The target is a bacterial ABC transporter ATP-binding protein.

Target sequence: MSKVIFSNITKRFPGVAGATAVDKLNLTIEEGTLVTLLGPSGCGKTTTLRMLAGFETPSDGTITIGGRDVTNVPVNARNVGMVFQSYALFPHMTVRENVEYGVRLLNLPKAEMKDRVNTILETMALAHYADRSPSRLSGGQQQRVALARAVVTQPKVLLFDEPLSNLDAQLRERMRDELRAIQLRLGITSLYVTHDQSEAMAISDRVVVMRNGAIEQDDSPLNVYSRPGTGFVAEFMGKANILEGKVEAVDDTTVRVRIASTVAFTLARNDRAFKIGQDVRCVVRPEHIRVDVAGTMEAKVRRVVFQGAYVEYLTDLEGQECVFLDTDYYKSGVAEVGQTVKLAIDSRPVWILPENEANALGKAA

Starting binder: MKIYYGLNKEKIDEYFEENTKELKEMAKQGNNEELLEEYLKAFEEIKKISKSYEELFVLLLQLYYYYKSKFEEAKEQ

Structure prediction before any mutation:
Amino acid sequence: MSKVIFSNITKRFPGVAGATAVDKLNLTIEEGTLVTLLGPSGCGKTTTLRMLAGFETPSDGTITIGGRDVTNVPVNARNVGMVFQSYALFPHMTVRENVEYGVRLLNLPKAEMKDRVNTILETMALAHYADRSPSRLSGGQQQRVALARAVVTQPKVLLFDEPLSNLDAQLRERMRDELRAIQLRLGITSLYVTHDQSEAMAISDRVVVMRNGAIEQDDSPLNVYSRPGTGFVAEFMGKANILEGKVEAVDDTTVRVRIASTVAFTLARNDRAFKIGQDVRCVVRPEHIRVDVAGTMEAKVRRVVFQGAYVEYLTDLEGQECVFLDTDYYKSGVAEVGQTVKLAIDSRPVWILPENEANALGKAA
Amino acid sequence: MKIYYGLNKEKIDEYFEENTKELKEMAKQGNNEELLEEYLKAFEEIKKISKSYEELFVLLLQLYYYYKSKFEEAKEQ
């Protein structure tokens, strides 16, 4: 049983104007799932991981692992596995000996210890390399040795502290996929800390976006991207046009919103309340805008960036910035700065930010 | 063994002082200075290769238990 619960966790660091690194955090990691903490530098994600590992003691609140209160349990007694940026393998030891380090603290009979080591080496596809020095391994093989060392004790929880941050982009993607595959095969409850949105989207059962020591949104990767709860989440998860509009019409199931003189959308209301004349903010992702000679949206090009697979344009739409990606530039050509382009927007994925709804209902102060 | 929360890399020797003292006593009792020398060399190597305090602490803690187990095995003989 490996469910993790943070209950009203607060961490304050004394001596610096009462700085609060984590503020009343409530977070659950379901058994066998991978949850990613994502956010900008200083958001509280690393402090949260350190409190789960036992390197930081919460100022308030409790942490449970599998129903056991571990809030004040030392690092060496928490039964958690750790995987860090550096794989820090012991170069004077073989692969087998590096993995064996992890299990010796359990004080097991020698036969049982040997069996655990051999089993995890087979699971990680390292058995053929067991007697080799780590220095003779590929980066991917070294990653698997570090992971094997972390999991050989059969930890209740596996913690990843930005494990891929020092790798180039191509190697990062491959090793990310390998880490997720292993986590899934072991079925081990995991907390993954990263600042990389693509990692979080690719590997997580849930993504927790943090800001200023608090949770901004805790949701599936799909929902964090397609239904962001705030403008911060919308922009943090990827490029987004947050376009100001006004509600023109409301019926039982839809709401019509106008963002420009010639651009309006009819969107699903999703049981939310809107009023005619209400100010809203619409999330429109750049990939849902295209060049279209029959399009009603006219925007003036302000910047052009060639990216190979597409051309990225920054445009001005009646005083609002709007970014779009043209993947069909062989047909449409590359527009110049100052040129007006005709665009069409796929309105189906357009999302009205909830905070705009709350502002309209609560009236501005 | 003492565990100090909120530690930094520059004070790592201080945090493991009691652990190292224990292993020195076990080496003396078992007349196994070679094993102690192995531990001390590995301790310094880990300090050089680790990039973060948390990684360094975890690895040194595992190193301590590894060599403590080795000293206990040698004592049984």

Every structure and change in binding described here is a computational prediction, not a measurement.

## Candidate 1

Q: Binder Y5 rests against target F55, while binder S50 and S52 only graze target A88 and F84, respectively. What comes of the loop swaps Y5->D/S50->T/S52->N?

A: The set is computed to be favorable and becomes the parent, the design on which the next swaps are made. D5 forms a salt bridge with target K11 and a hydrogen bond to the backbone of target T57, despite the like charge of target E56 nearby. T50 and N52 remain marginal, so these polar contacts are the likeliest explanation, though this candidate does not isolate them.

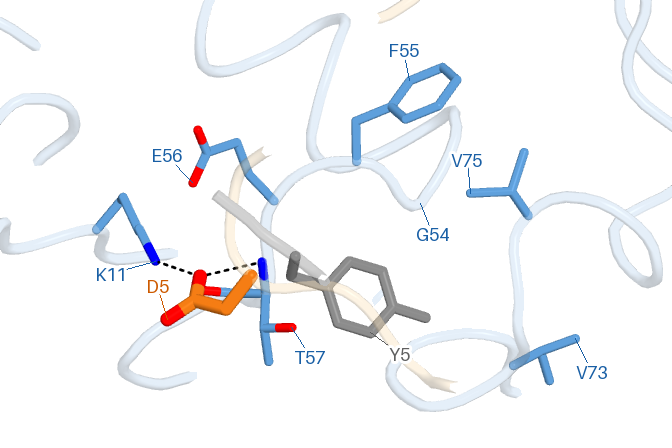
Y5->D near target K11, F55, E56 and T57, with the old side chain gray, the new one orange and target residues blue. These views use one predicted model apiece and draw its polar contacts as dashes; the discussion ignores those that don't recur across predictions.

## Candidate 2

Q: Binder I3 touches target N72 and P74, and binder I49 touches A88. Binder E55 lies against target F84 and hydrogen-bonds to S86 and the A88 backbone, while binder E72 has no lasting contact. How does I3->V/I49->L/E55->Q/E72->K fare?

A: It is computed to be favorable, and all four swaps pass into the new parent. V3 keeps target P74, L49 reaches target F90 as well as A88, and K72 stays uninvolved. Q55 fits against target F84, S86 and A88, bonding to the S86 backbone. Extra hydrophobic contact and a neutral amide may suit this uncharged loop, but the credit cannot be divided.

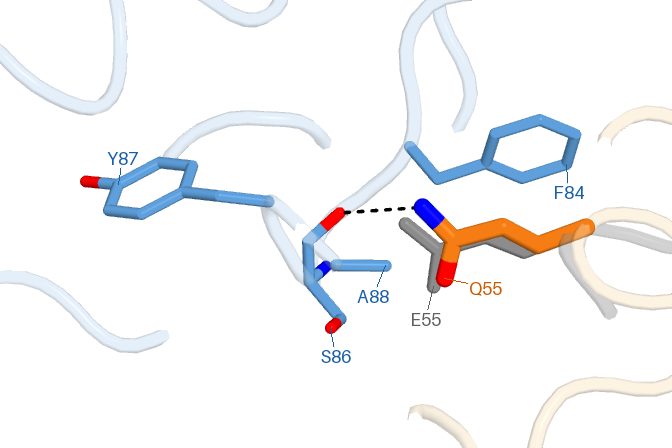
E55->Q beside target F84, S86, Y87 and A88.

## Candidate 3

Q: Binder F57, in the third helix, sits against target F55 and V75. What does F57->L do?

A: The swap is computed to be unfavorable. L57 keeps target F55 but loses V75, and the binder's N-terminal loop gives up contacts with target P74, T57 and K11. The larger ring probably spans this hydrophobic patch and helps seat the loop.

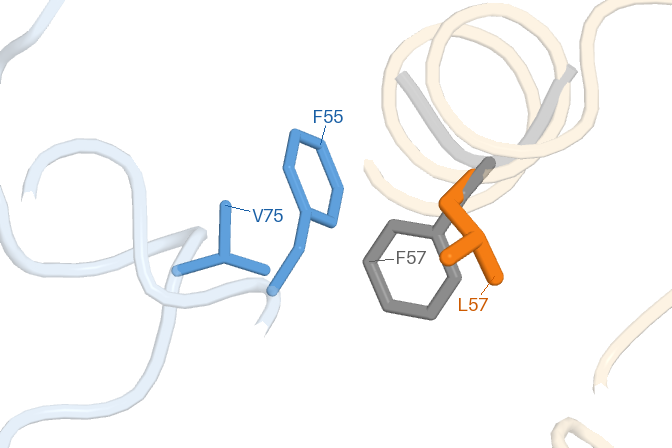
F57->L with target F55 and V75.

## Candidate 4

Q: Binder D5 pairs with target K11 and bonds to the T57 backbone. What happens when D5->Y restores the starting residue?

A: Going back is computed to be unfavorable. Tyrosine merely brushes target G54 and F55, and the backbone of binder Y4 loses its bond to target T57. This single swap supports the idea that aspartate contributes to the gain in candidate 1.

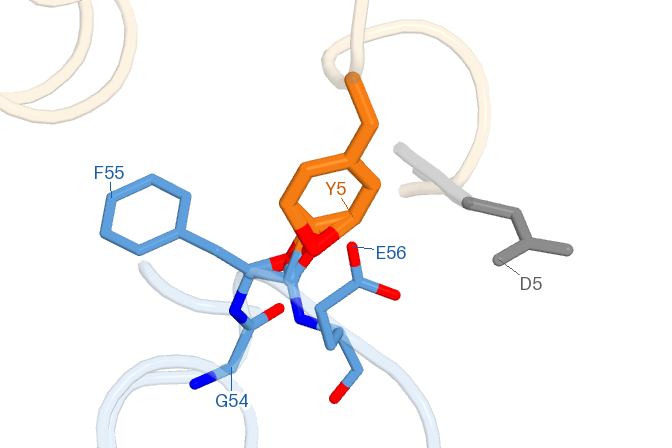
D5->Y near target G54, F55 and E56, with the old binder laid onto the new pose.

## Candidate 5

Q: Binder L63 and Y66, in the third helix, both lean on target Y101, and Y66 also meets target R104. Binder T50 grazes target S86 and A88, while binder E45 has no regular partner. Where does E45->A/T50->S/L63->K/Y66->R lead?

A: The combination is computed to be strongly unfavorable. No reliable bound structure emerges, so there are no new contacts to read. Trading two hydrophobic side chains for positive charges near target R104 is one plausible cause.

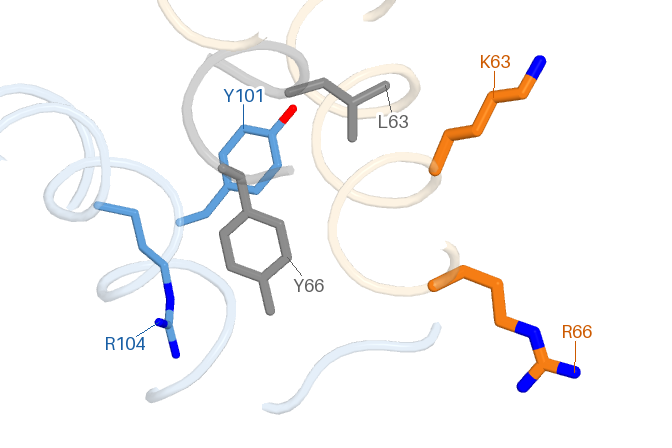
L63->K/Y66->R near target Y101 and R104, with the variant laid onto the parent's pose.

## Candidate 6

Q: In the binder's N-terminal loop, L7 lies against target F55. What follows from L7->G?

A: Removing the side chain is computed to be unfavorable. G7 makes no lasting contact, and binder V3, Y4 and D5 lose their links to target P74, T57 and K11. Less hydrophobic contact and more flexibility probably unsettle the loop.

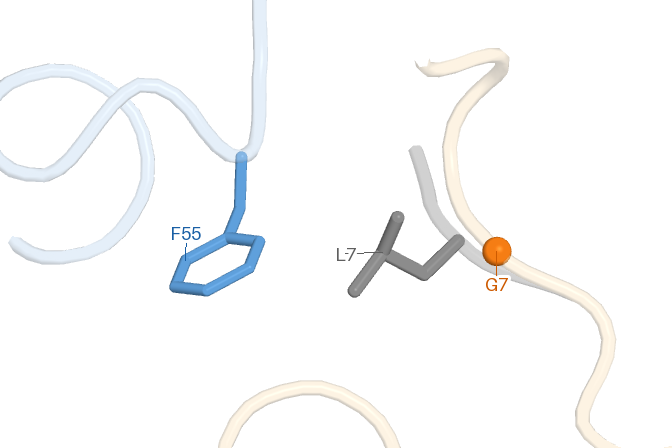
L7->G beside target F55.

## Candidate 7

Q: Binder D5 engages target K11 and T57, binder L49 and Q55 share the target's F84–F90 loop, and binder Y66 meets target Y101 and R104. What should we expect of D5->N/L49->V/Q55->A/Y66->V?

A: These swaps are computed to be strongly unfavorable, and the binder cannot be placed with confidence. Asparagine cannot form a salt bridge, and the other three side chains shrink. Several patches may therefore weaken at once.

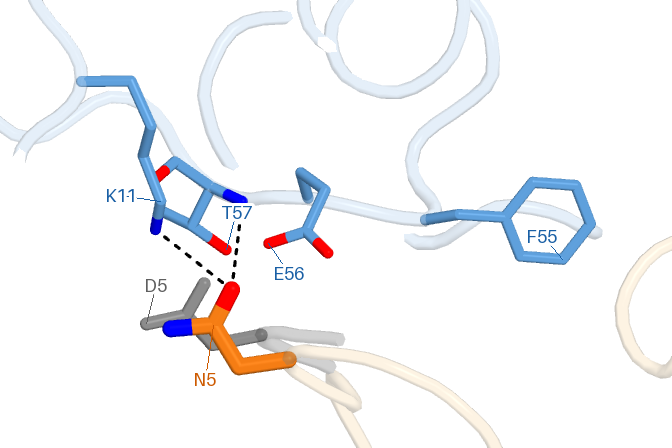
D5->N near target K11, F55, E56 and T57.

## Candidate 8

Q: Binder E54, early in the third helix, forms a salt bridge with target R50 and touches F55 and F84. Binder L49 covers target A88 and F90, and binder K2 skims P74. How does K2->F/L49->A/E54->L compare?

A: It is computed to be unfavorable by a wide margin, with no dependable pose. Leucine cannot balance the charge of target R50, and alanine offers target F90 little surface. Either loss could matter, as could the new ring at binder position 2.

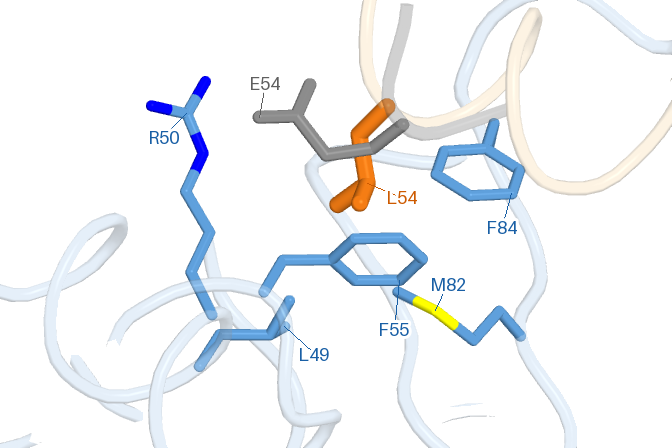
E54->L among target R50, F55, M82 and F84.

## Candidate 9

Q: Binder Y65 hydrogen-bonds to target N76 and touches L105. Binder L63 meets target Y101 through both side chain and backbone, and binder K2 skims P74. What about K2->T/L63->I/Y65->L?

A: This trio is computed to be unfavorable. I63 and L65 still touch target Y101 and L105, but neither keeps its hydrogen bond. T2 stays peripheral while the loop around it rearranges its contacts. Hydrophobic packing may not make up for the missing polar links.

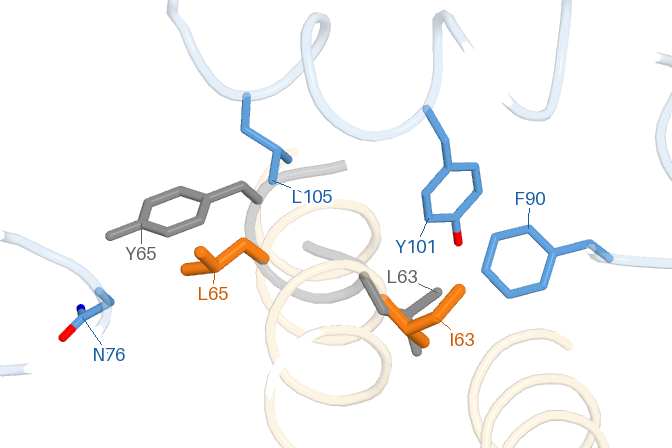
L63->I/Y65->L with target N76, F90, Y101 and L105.

## Candidate 10

Q: Binder D5 pairs with target K11, and the backbone of binder L59 bonds to target Y101. Binder Y65 and Y66 together cover target N76, L105, Y101 and R104. What results from D5->E/L59->E/Y65->N/Y66->I?

A: The result is computed to be strongly unfavorable, and the bound arrangement is uncertain. Position 5 keeps its charge, so suspicion falls more on losing two aromatic rings and introducing a carboxylate at position 59, near hydrophobic target surface.

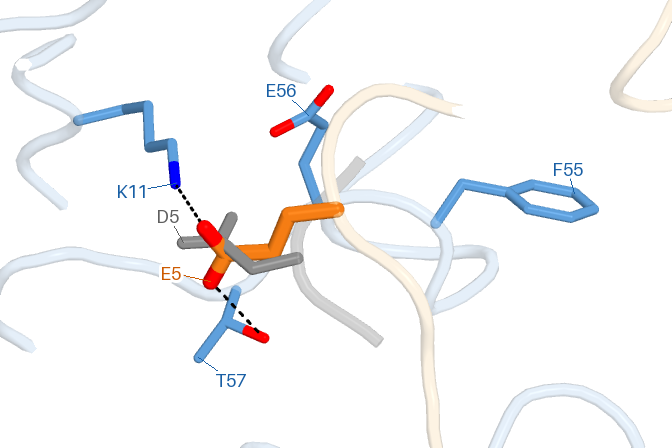
D5->E near target K11, F55, E56 and T57.

## Candidate 11

Q: Binder V3 touches target P74, binder D5 holds K11 and T57, and binder Q55 bonds to the target's S86 backbone. How does V3->L/D5->T/Q55->F turn out?

A: Together they are computed to be highly unfavorable. L3 keeps target P74, while T5 touches target F55 and E56 without a salt bridge. The new phenylalanine contacts target F84, S86, Y87 and A88 but makes no hydrogen bond. Losing polar anchors at two sites probably outweighs the added packing.

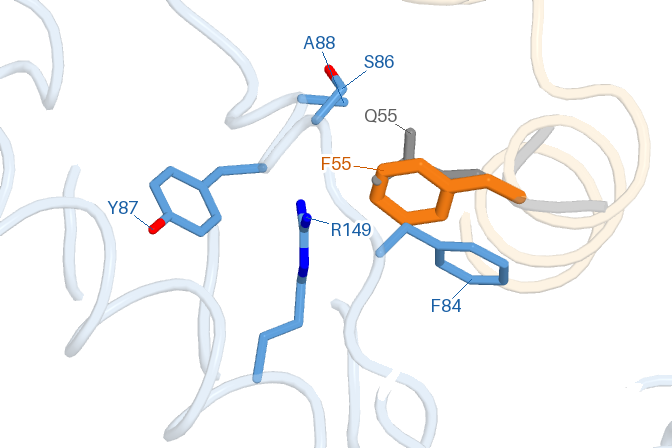
Q55->F among target F84, S86, Y87, A88 and R149.

## Candidate 12

Q: The backbones of binder G6 and L59 bond to target F55 and Y101, respectively, and binder Y65 meets target N76 and L105. What is the effect of G6->S/L59->F/Y65->L?

A: The effect is computed to be unfavorable. F59 gains target A88, F90 and R149, but L65 only grazes target N76. S6 bonds to target E56 instead of F55, and neighboring loop residues lose contacts. Those losses may mask a useful ring at position 59, but it is not tested alone.

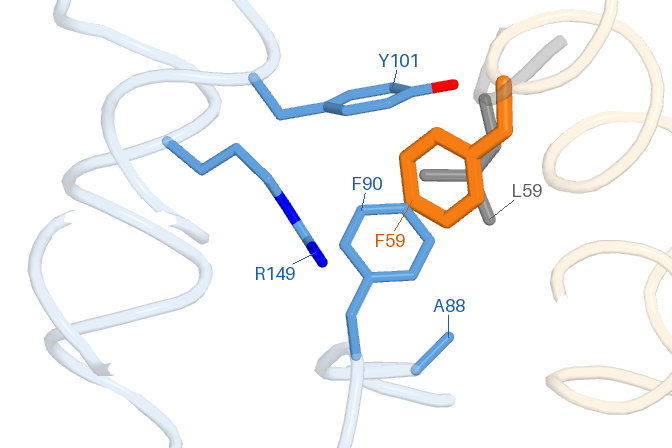
L59->F with target A88, F90, Y101 and R149.

## Candidate 13

Q: Binder Q55 nestles against target F84, S86 and A88, with a hydrogen bond to the S86 backbone. What does Q55->W bring?

A: On its own, this swap is computed to be strongly unfavorable, leaving no trustworthy pose. Tryptophan is probably too bulky to fit while preserving that bond, which agrees with the outcome for phenylalanine in candidate 11.

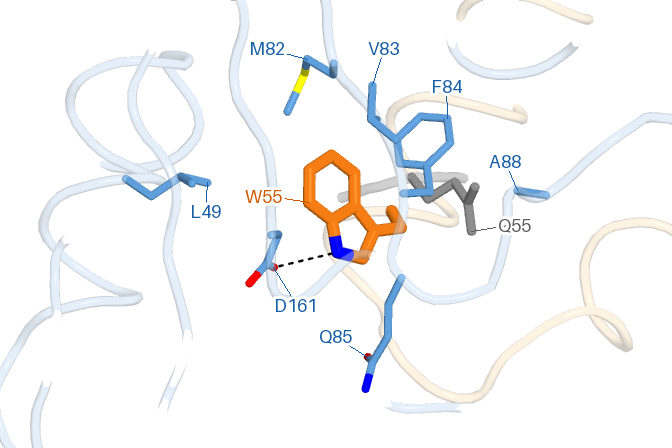
Q55->W near target M82, F84, Q85, A88 and D161.

## Candidate 14

Q: Binder V3, E54, Q55 and L63 contact target P74, R50, S86 and Y101, respectively. Where does V3->I/E54->D/Q55->E/L63->A land?

A: It is computed to be roughly neutral, so candidate 2 remains the parent. D54 keeps the salt bridge with target R50 but approaches the like charge of D161. E55 bonds to target S86 and the A88 backbone, A63 still touches target Y101, and I3 loses steady contact. The main chemistry survives, though gains and losses may also cancel.

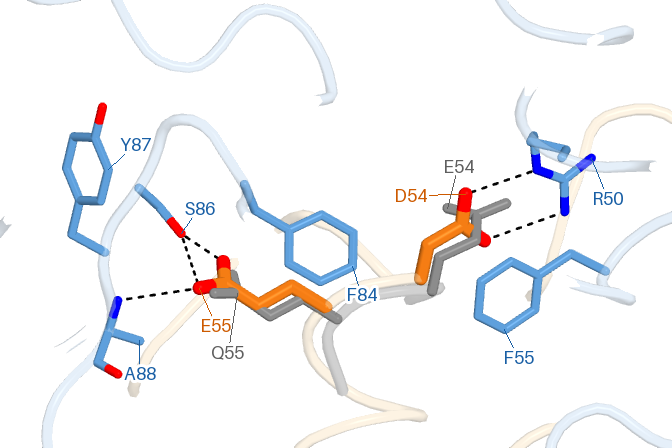
E54->D/Q55->E with target R50, F55, F84, S86 and A88.

## Candidate 15

Q: Binder L63 lays its side chain against target Y101 and bonds to it through the backbone. What happens with L63->G?

A: The swap is computed to be strongly favorable and is carried forward. G63 keeps the backbone bond. Binder L49 gains a backbone bond to target S86 and contact with L89, and binder M1 reaches target P74, although binder Q55 packs less against S86. Glycine usually destabilizes helices, but here removing the side chain may let the binder settle more closely. Lysine, isoleucine and alanine appear here only alongside other swaps, so a general trend with size remains unproven.

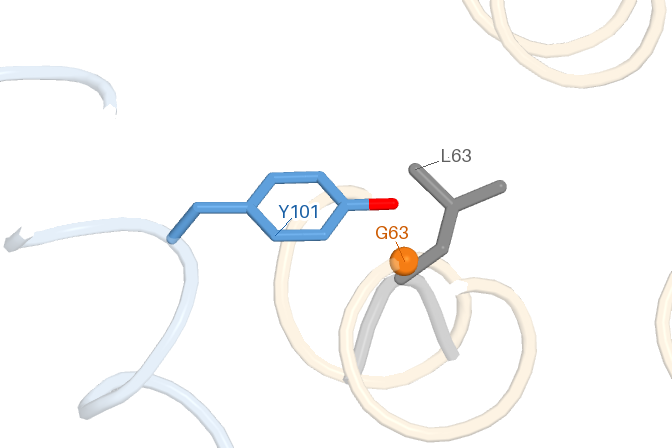
L63->G beside target Y101.

## The resulting design

The best design is candidate 15, which carries I3->V/Y5->D/I49->L/S50->T/S52->N/E55->Q/L63->G/E72->K and is predicted to bind far better than the starting binder.

Final binder: MKVYDGLNKEKIDEYFEENTKELKEMAKQGNNEELLEEYLKAFEEIKKLTKNYEQLFVLLLQGYYYYKSKFKEAKEQ

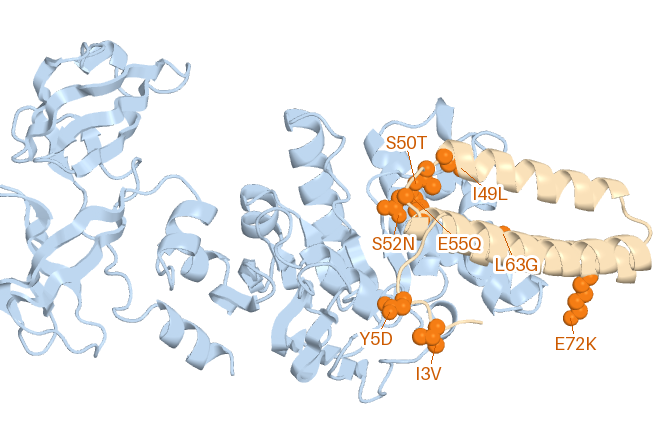
The final complex, with the target pale blue, the binder pale orange and side chains that differ from the start as orange spheres.

## What this target wants

In the binder's N-terminal loop, the predictions favor aspartate at position 5, facing target K11 and T57, and leucine at 7 against target F55. They prefer phenylalanine to leucine at binder position 57, spanning target F55 and V75. At 63 they favor glycine, leaving just the backbone to meet target Y101.

Grouped swaps suggest, less firmly, leucine at binder position 49 for target A88 and F90, an acid at 54 for target R50, and glutamine or glutamate at 55 for target S86. They also support keeping the tyrosines at binder positions 65 and 66, against target L105, Y101 and R104.

The predictions disfavor bulky aromatics at binder position 55, and combinations that put positive charge near target R104 or strip several anchors at once. Added packing is not expected to help when it costs the existing salt bridges and hydrogen bonds.